A nanobody against a DUF3303 domain-containing protein

An arginine on a helix is the most distinctive residue at this site on the target, a DUF3303 domain-containing protein. It offers a long hydrocarbon stem and a positive tip, and lies beside two aromatic residues, with a loop and a strand nearby.

Target sequence: MLFMVIEHFRGGNPLPVYNRFRSQGRLAPEGLTYVSSWVSEDLTTCYQVMETKERKLLDEWIANWNDVVDFEVVPVITSAEASSKVFRNGSE

Starting nanobody: EVQLVESGGGLVQPGRSLTLSCAASGFIDDYDYIGWYRQAPGKQRELVAAIFRGGPTYADSVKGRFTISRDNAKNSIYLQMNSLRPEDTALYYCAALGFDHGADYWGQGTQVTVSS

Predicted structure:
């Protein structure tokens, strides 16, 4: 399962997040995998793709950061997977 | 993958020195923080010294007493700890942490105990 995780730094302040990473790392439980991320140019928001077999692992990870980040979690699929679902039976 | 194995911990008297070694297997060059972290009983794990892009960074409590170094040929990271104090007593971990890496890597830790 893939998730787009949108991280809004509380108060628009990235420092608490980056300080905690420097001290403790990502704090991701085993079975939750970081795929890729991008940070808005104003440093207020991170757009991060995570992968796991169990949604509860994502929730455990979020709990380590929820004091400094407001989260939006969107289940996603790849564009190739979306194309297969849209056409479903292999017709063009 | 990356494996990190620490050695060099032990029991020492205040004011003495120790050198910690971390042997890395795997590629660690692209990590943002490569270095040493410690955890005392009942405390959170904290940065001690790491190599961050452009050079070493140190916790304020160890600055001037501890020196981090790296031997690229041996893929090893060293922590020279001088003028040790009882408050340096902790489990010391070698770590490789990166913003754009799928996993953080931590060693098993080596115990340093500073006691008279």
């Amino acid at each position: 399962m893939l998730f787009m995780v949108i991280e809004h730094f509380r108060g628009g302040n990235p420092l608490p997040v980056y300080n905690r990473f420097r001290s403790q790392g990502r704090l991701a439980p085993e079975g939750l995998t970081y795929v890729s991320s991008w940070v808005s140019e104003d440093l207020t928001t991170c757009y991060q793709v995570m992968e796991t077999k169990e949604r509860k692992l994502l929730d455990e990870w979020i709990a380590n950061w929820n004091d400094v980040v407001d989260f939006e979690v969107v289940p996603v699929i790849t564009s190739a997977e979306a194309s297969s679902k849209v056409f479903r039976n292999g017709s063009e | 993958e990356v494996q990190l194995v620490e050695s060099g911990g032990g029991l020492v008297q205040p004011g003495r020195s120790l050198t910690l070694s971390c042997a890395a297997s795997g590629f660690i060059d692209d990590y943002d923080y490569i270095g040493w972290y410690r955890q005392a009983p009942g405390k959170q794990r904290e940065l001690v010294a790491a190599i961050f892009r452009g050079g070493p960074t140190y916790a304020d409590s160890v600055k001037g007493r501890f020196t981090i170094s790296r031997d690229n040929a041996k893929n090893s990271i060293y922590l020279q700890m001088n003028s040790l104090r009882p408050e340096d007593t902790a489990l010391y971990y070698c770590a490789a942490l990166g913003f754009d890496h799928g996993a953080d890597y931590w060693g098993q830790g080596t115990q340093v105990t500073v006691s008279s």

Numbering runs sequentially along each chain, without an antibody scheme. All structures and binding effects here are computed, not measured.

That arginine, Arg22, meets binder Tyr33 in CDR1 and framework Tyr37 and Leu47. The binder's CDR3 covers the rest: Leu97 and Phe99 lie against the target helix, Gly98 and Asp104 hydrogen-bond to target Arg26 in the loop, and Asp100 to target Tyr34 on the strand. Each mutant is made from, and ranked against, the best nanobody so far, called the working design.

1. The mutant with tyrosine 33 to tryptophan, aspartate 100 to phenylalanine and glycine 102 to methionine is set against the working design, and its predicted binding is inferior. It cannot be placed reliably on the target. All three side chains grow, and phenylalanine cannot keep aspartate's hydrogen bond to target Tyr34, so crowding or lost polarity could be responsible.

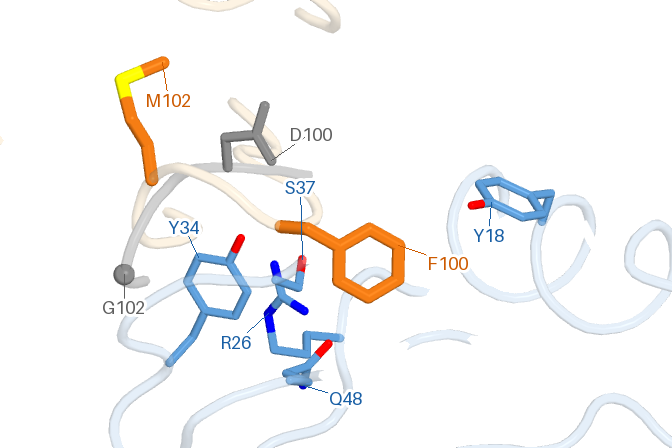
Aspartate 100 to phenylalanine and glycine 102 to methionine are overlaid on the earlier pose, with old side chains gray, new ones orange, and target residues, including Arg26 and Tyr34, blue. In every panel, a dashed line is a polar contact in that particular model; the text goes by what most predictions agree on, which may be fewer bonds.

2. Leucine 97 to serine, glycine 98 to glutamine and aspartate 104 to alanine on the binder: predicted binding goes down. The new geometry is uncertain. Serine probably covers target Phe21 and Gly25 less well than leucine, and alanine's side chain cannot hydrogen-bond to the target Arg26 backbone.

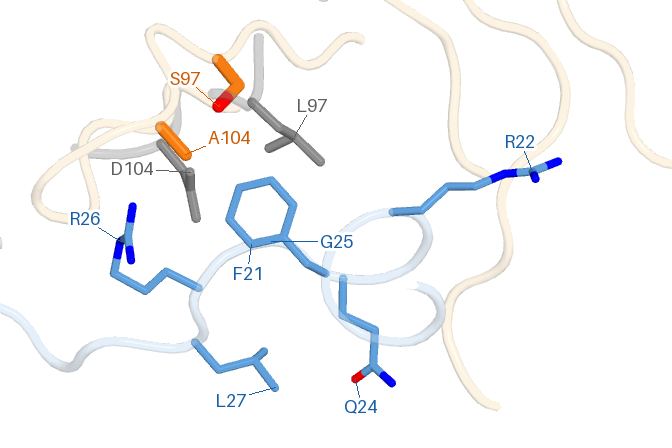
Aspartate 104 to alanine and leucine 97 to serine are overlaid on the earlier pose near target Phe21, Gly25 and Arg26.

3. As a variant of the working design, leucine 97 to phenylalanine with phenylalanine 99 to methionine and aspartate 104 to glycine is a weaker predicted binder. No dependable complex emerges. Possible costs include removing the ring that rests against target Tyr18 and Phe21 and the carboxylate that holds the target loop.

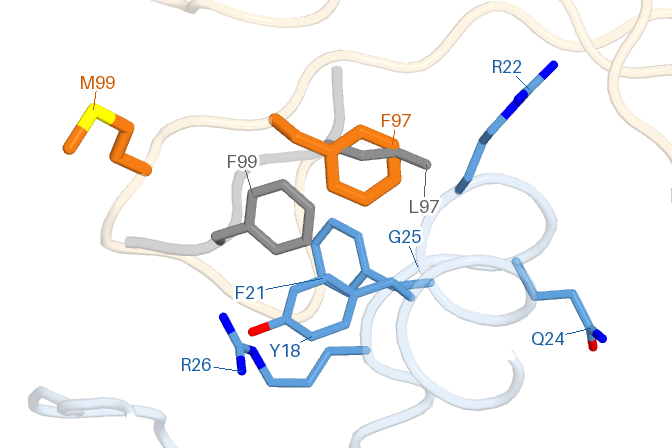
Phenylalanine 99 to methionine and leucine 97 to phenylalanine are superimposed on the earlier pose near target Tyr18, Phe21 and Gly25.

4. After tyrosine 33 to leucine and glycine 102 to isoleucine, the computed affinity is lower. The new contacts are unresolved. Leucine may cover target Phe21 and Arg22 less fully than a flat ring, or branched isoleucine may fit poorly beside the target strand.

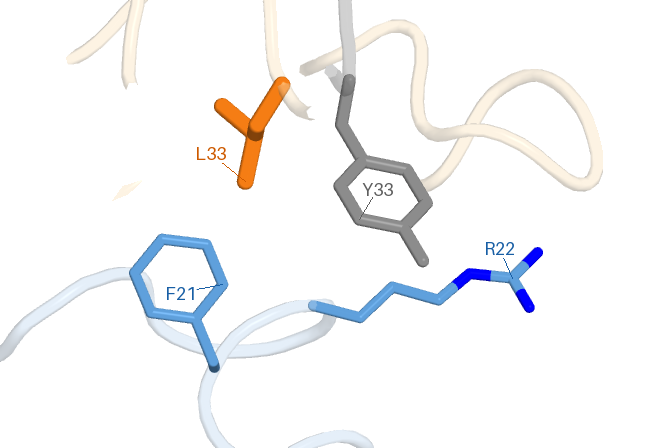
Tyrosine 33 to leucine is shown with target Phe21 and Arg22.

5. Carrying glycine 102 to proline, the nanobody is expected to bind more strongly, and it becomes the working design. Both residues only graze target Thr33 and Tyr34, so these contacts do not explain the gain. Proline restricts the backbone and may hold CDR3 nearer its bound shape.

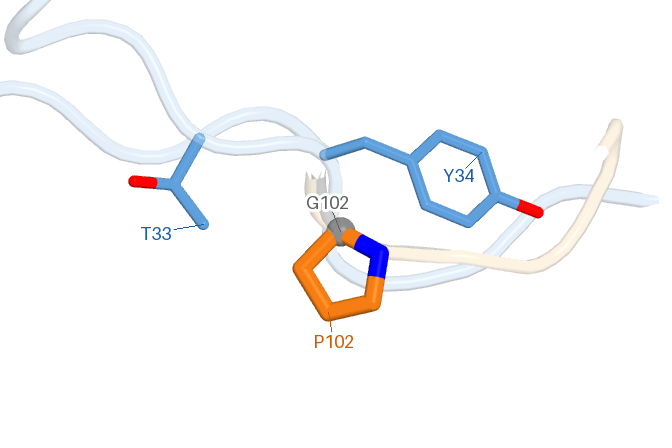
Glycine 102 to proline is shown with target Thr33 and Tyr34.

6. Set against the working design, the mutant with leucine 97 to isoleucine, glycine 98 to alanine and proline 102 to lysine shows far inferior predicted binding. Its placement is uncertain. Isoleucine branches closer to the backbone, perhaps spoiling the fit against target Phe21 and Gly25, and alanine adds a methyl where glycine now skims target Phe21 and Arg26. Proline's restraint also goes.

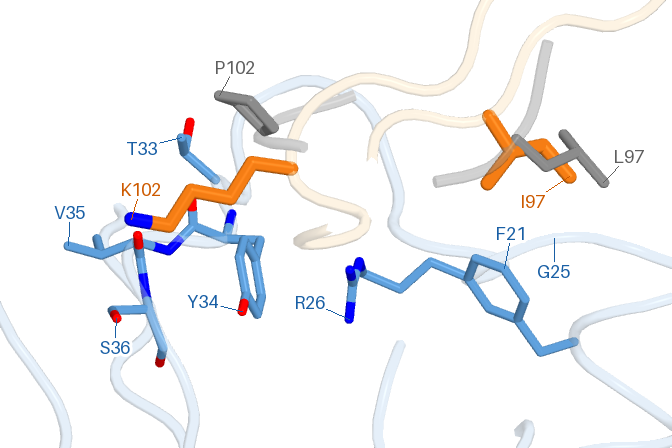
Leucine 97 to isoleucine and proline 102 to lysine are overlaid on the earlier pose near target Phe21, Gly25, Thr33 and Tyr34.

7. Aspartate 100 to glutamine on the binder: predicted binding drops sharply. Aspartate hydrogen-bonds to target Tyr34, while the mutant yields no trustworthy arrangement. Glutamine can also form hydrogen bonds, so its extra length may be the difficulty.

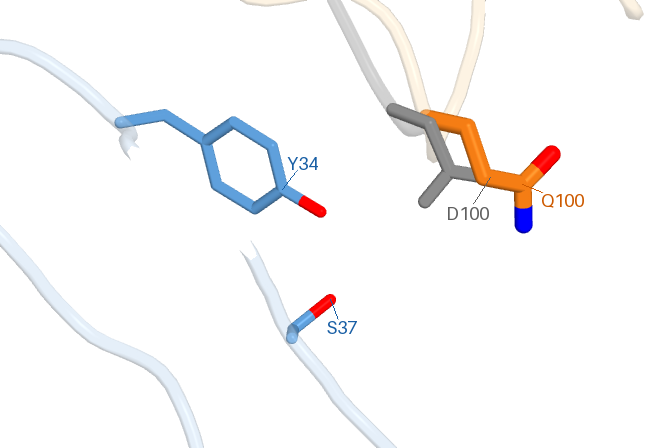
Aspartate 100 to glutamine appears beside target Tyr34 and Ser37.

8. The mutant with histidine 101 to lysine and alanine 103 to arginine is a stronger predicted binder, and both replacements are kept. Before and after, position 101 only brushes target Arg26 and Tyr34, and position 103 has no lasting contact. However, binder Pro102 gains a backbone-to-backbone hydrogen bond with target Tyr34, suggesting an indirect benefit through loop shape.

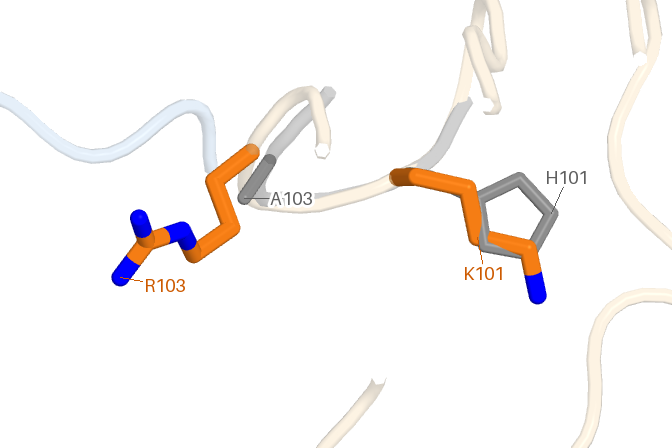
Histidine 101 to lysine and alanine 103 to arginine are shown, with no target residue near enough to draw.

9. After glycine 55 to leucine, threonine 57 to aspartate and aspartate 100 to threonine, the modelled affinity is higher, and all three are carried forward. In CDR2, position 55 stays out of steady contact, while the previously unengaged position 57 forms a salt bridge with target Arg22. Thr100 rests against target Tyr34, which Asp100 by this stage touches only lightly. Charge pairing and closer packing may both help, but their shares cannot be separated.

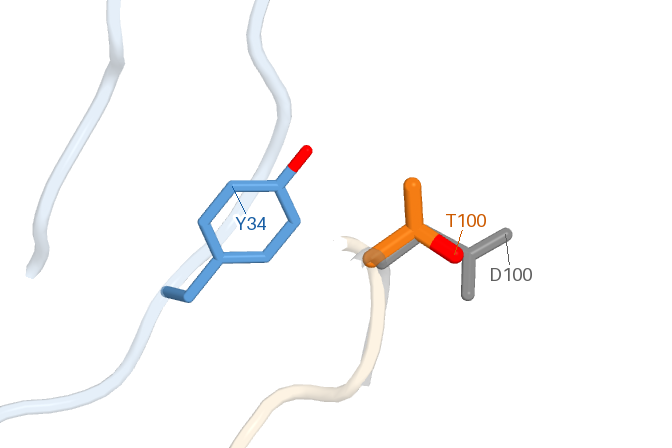
Aspartate 100 to threonine appears beside target Tyr34.

10. Carrying threonine 100 to methionine, arginine 103 to glutamate and aspartate 104 to leucine, the nanobody is expected to bind far more weakly. No bound arrangement is credible. Methionine may be too long for threonine's place against target Tyr34, glutamate reverses a CDR3 charge, and leucine cannot accept a hydrogen bond from the target Arg26 backbone as the carboxylate does.

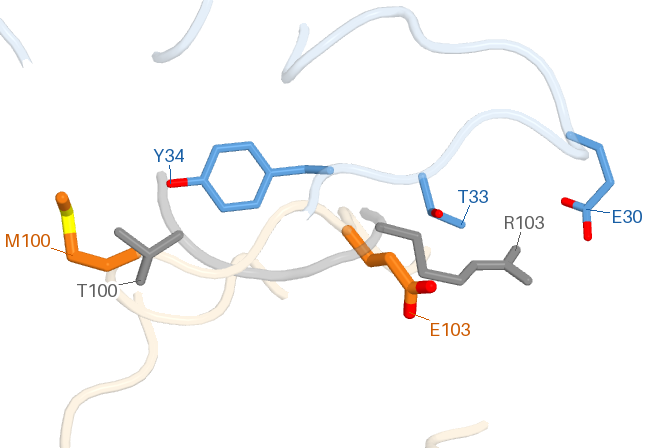
Threonine 100 to methionine and arginine 103 to glutamate are superimposed on the earlier pose near target Glu30, Thr33 and Tyr34.

11. The tyrosine 33 to aspartate mutant is compared with the working design, and its computed binding is far inferior. It trades ring contacts with target Phe21 and Arg22 for a salt bridge to that arginine. Binder Phe52 now meets Arg22, but Leu47 leaves it, Gly98 loses its hydrogen bond to target Arg26, and Thr100 comes away from target Tyr34. An added charge pair apparently cannot replace the aromatic packing that seats the interface.

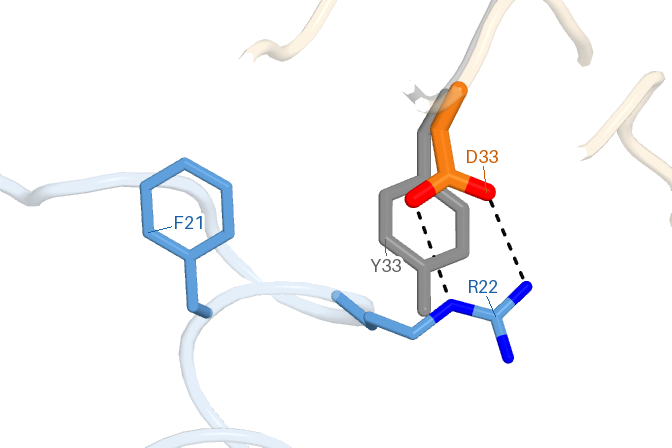
Tyrosine 33 to aspartate is shown with target Phe21 and Arg22.

12. Aspartate 57 to arginine, glycine 98 to tyrosine and phenylalanine 99 to glutamine on the binder: predicted binding falls steeply. The complex is poorly defined, but each replacement has a plausible cost. Arginine would repel target Arg22, tyrosine adds bulk where the backbone bonds to target Arg26, and glutamine offers target Tyr18 and Phe21 no ring.

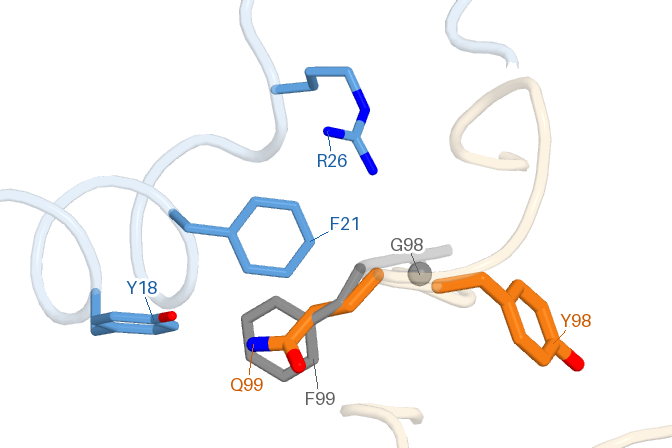
Phenylalanine 99 to glutamine and glycine 98 to tyrosine appear with target Tyr18, Phe21 and Arg26.

13. As a variant of the working design, tyrosine 33 to tryptophan with glycine 98 to aspartate is a much weaker predicted binder. Tryptophan still lies against target Phe21 and Arg22, but Asp98 lacks glycine's backbone hydrogen bond to target Arg26. Binder Tyr37 also loses its bond to the target Arg22 backbone, and Thr100 its packing against target Tyr34. Either larger residue might push the surfaces out of register.

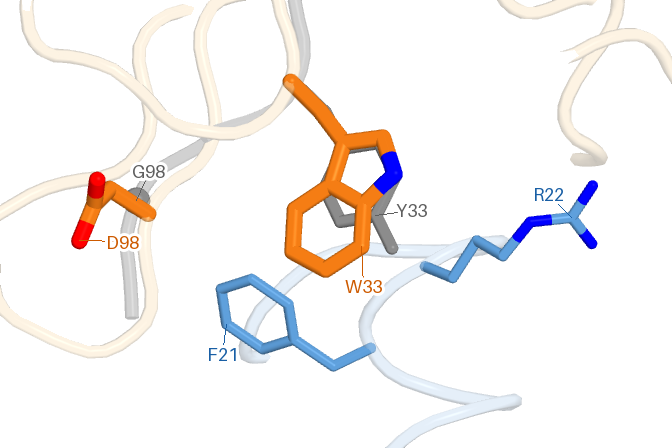
Tyrosine 33 to tryptophan and glycine 98 to aspartate appear with target Phe21 and Arg22.

14. After proline 102 to lysine, the predicted affinity is about the same, and proline stays. Lysine keeps the backbone hydrogen bond to target Tyr34 and adds contact with target Thr33, perhaps offsetting lost rigidity. This points toward positions 97 and 98 as the trouble in mutant 6, although the surrounding sequence differs.

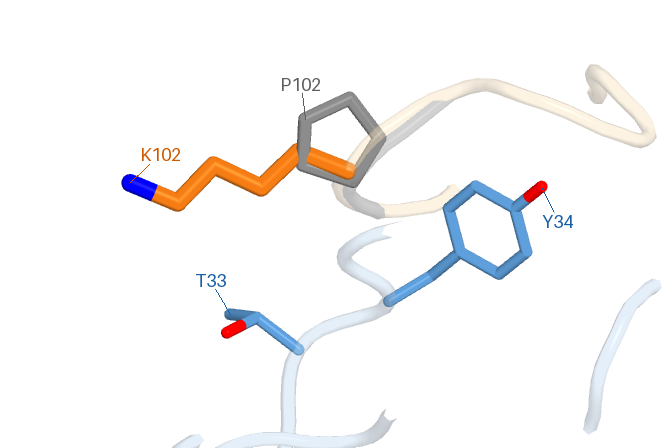
Proline 102 to lysine is shown with target Thr33 and Tyr34.

15. Carrying tyrosine 33 to serine, aspartate 57 to glutamate and glycine 98 to alanine, the nanobody is expected to be a far weaker binder. Its contacts cannot be assigned. Glutamate retains the charge that pairs with target Arg22, so the missing ring at 33 and the added methyl at 98 are likelier causes.

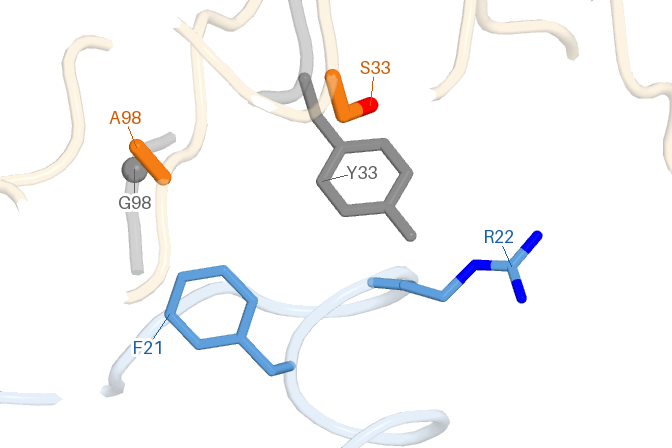
Glycine 98 to alanine and tyrosine 33 to serine appear with target Phe21 and Arg22.

16. Set against the working design, the mutant with tyrosine 33 to arginine, leucine 97 to phenylalanine and aspartate 104 to tryptophan has far inferior modelled binding. Its position on the target is unsettled. Arginine would face the like charge of target Arg22, and two large rings may crowd target Gly25, where leucine and aspartate fit.

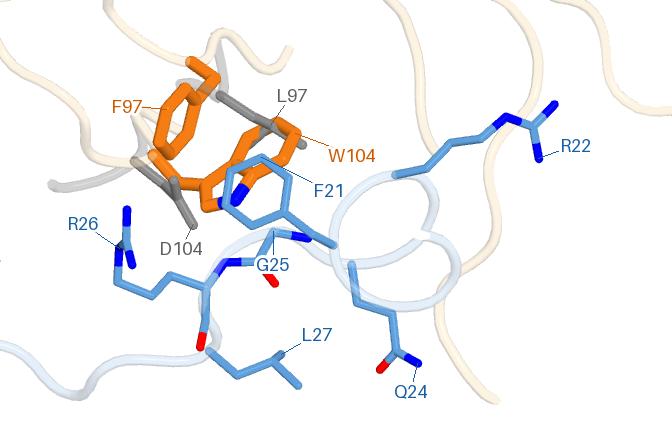
Leucine 97 to phenylalanine and aspartate 104 to tryptophan are overlaid on the earlier pose near target Phe21, Gly25 and Arg26.

17. Threonine 100 to serine and lysine 101 to leucine on the binder: predicted binding goes down. Serine only brushes target Arg26 and Tyr34, whereas threonine sits against the tyrosine. Contacts at 101 remain marginal, so threonine's missing methyl is a reasonable explanation, though lysine's lost charge may matter too.

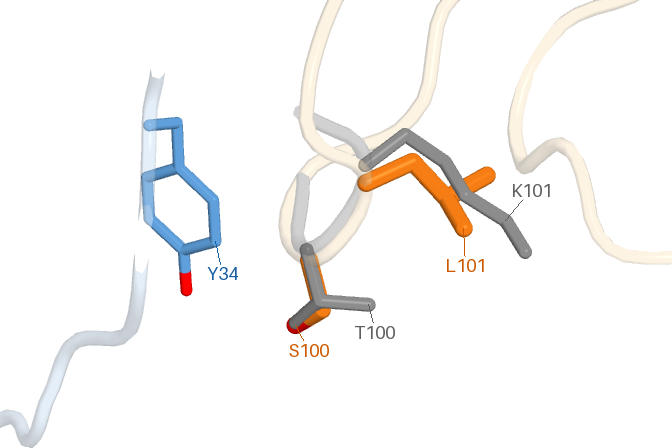
Threonine 100 to serine and lysine 101 to leucine appear beside target Tyr34.

The best design overall is mutant 9, predicted to bind far better than the start, with a confidently modelled interface. It carries Leu55, Asp57, Thr100, Lys101, Pro102 and Arg103.

Final sequence: EVQLVESGGGLVQPGRSLTLSCAASGFIDDYDYIGWYRQAPGKQRELVAAIFRGLPDYADSVKGRFTISRDNAKNSIYLQMNSLRPEDTALYYCAALGFTKPRDYWGQGTQVTVSS

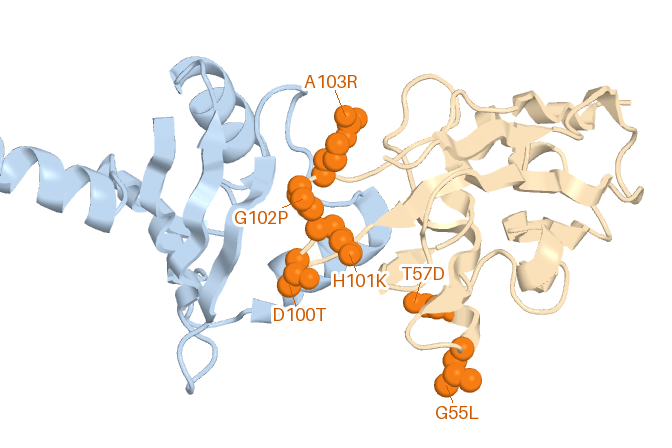
The whole final complex shows the target in pale blue, the binder in pale orange, and side chains that differ from the start as orange spheres.

Against the target helix, the predictions favor aromatic and hydrophobic cover: binder Tyr33, Leu97 and Phe99 all surround target Phe21. They also favor an acid at binder position 57 to pair with target Arg22, with framework Tyr37, Leu47 and Trp106 supporting the same helix. At the target loop, the preferred binder residues are Gly98 and Asp104, both hydrogen-bonded to target Arg26. At the strand, they are a compact threonine at 100 and a residue at 102, proline or lysine, whose backbone bonds to target Tyr34. Binder Lys101 and Arg103 are favored as a pair, probably indirectly.

The predictions argue against trading the ring at binder position 33 for a charge and against long side chains at 100. They also discourage any side chain at 98, reshaping 97, 99 or 104, and positive charge facing target Arg22, although these cautions rest on mutants with several replacements at once.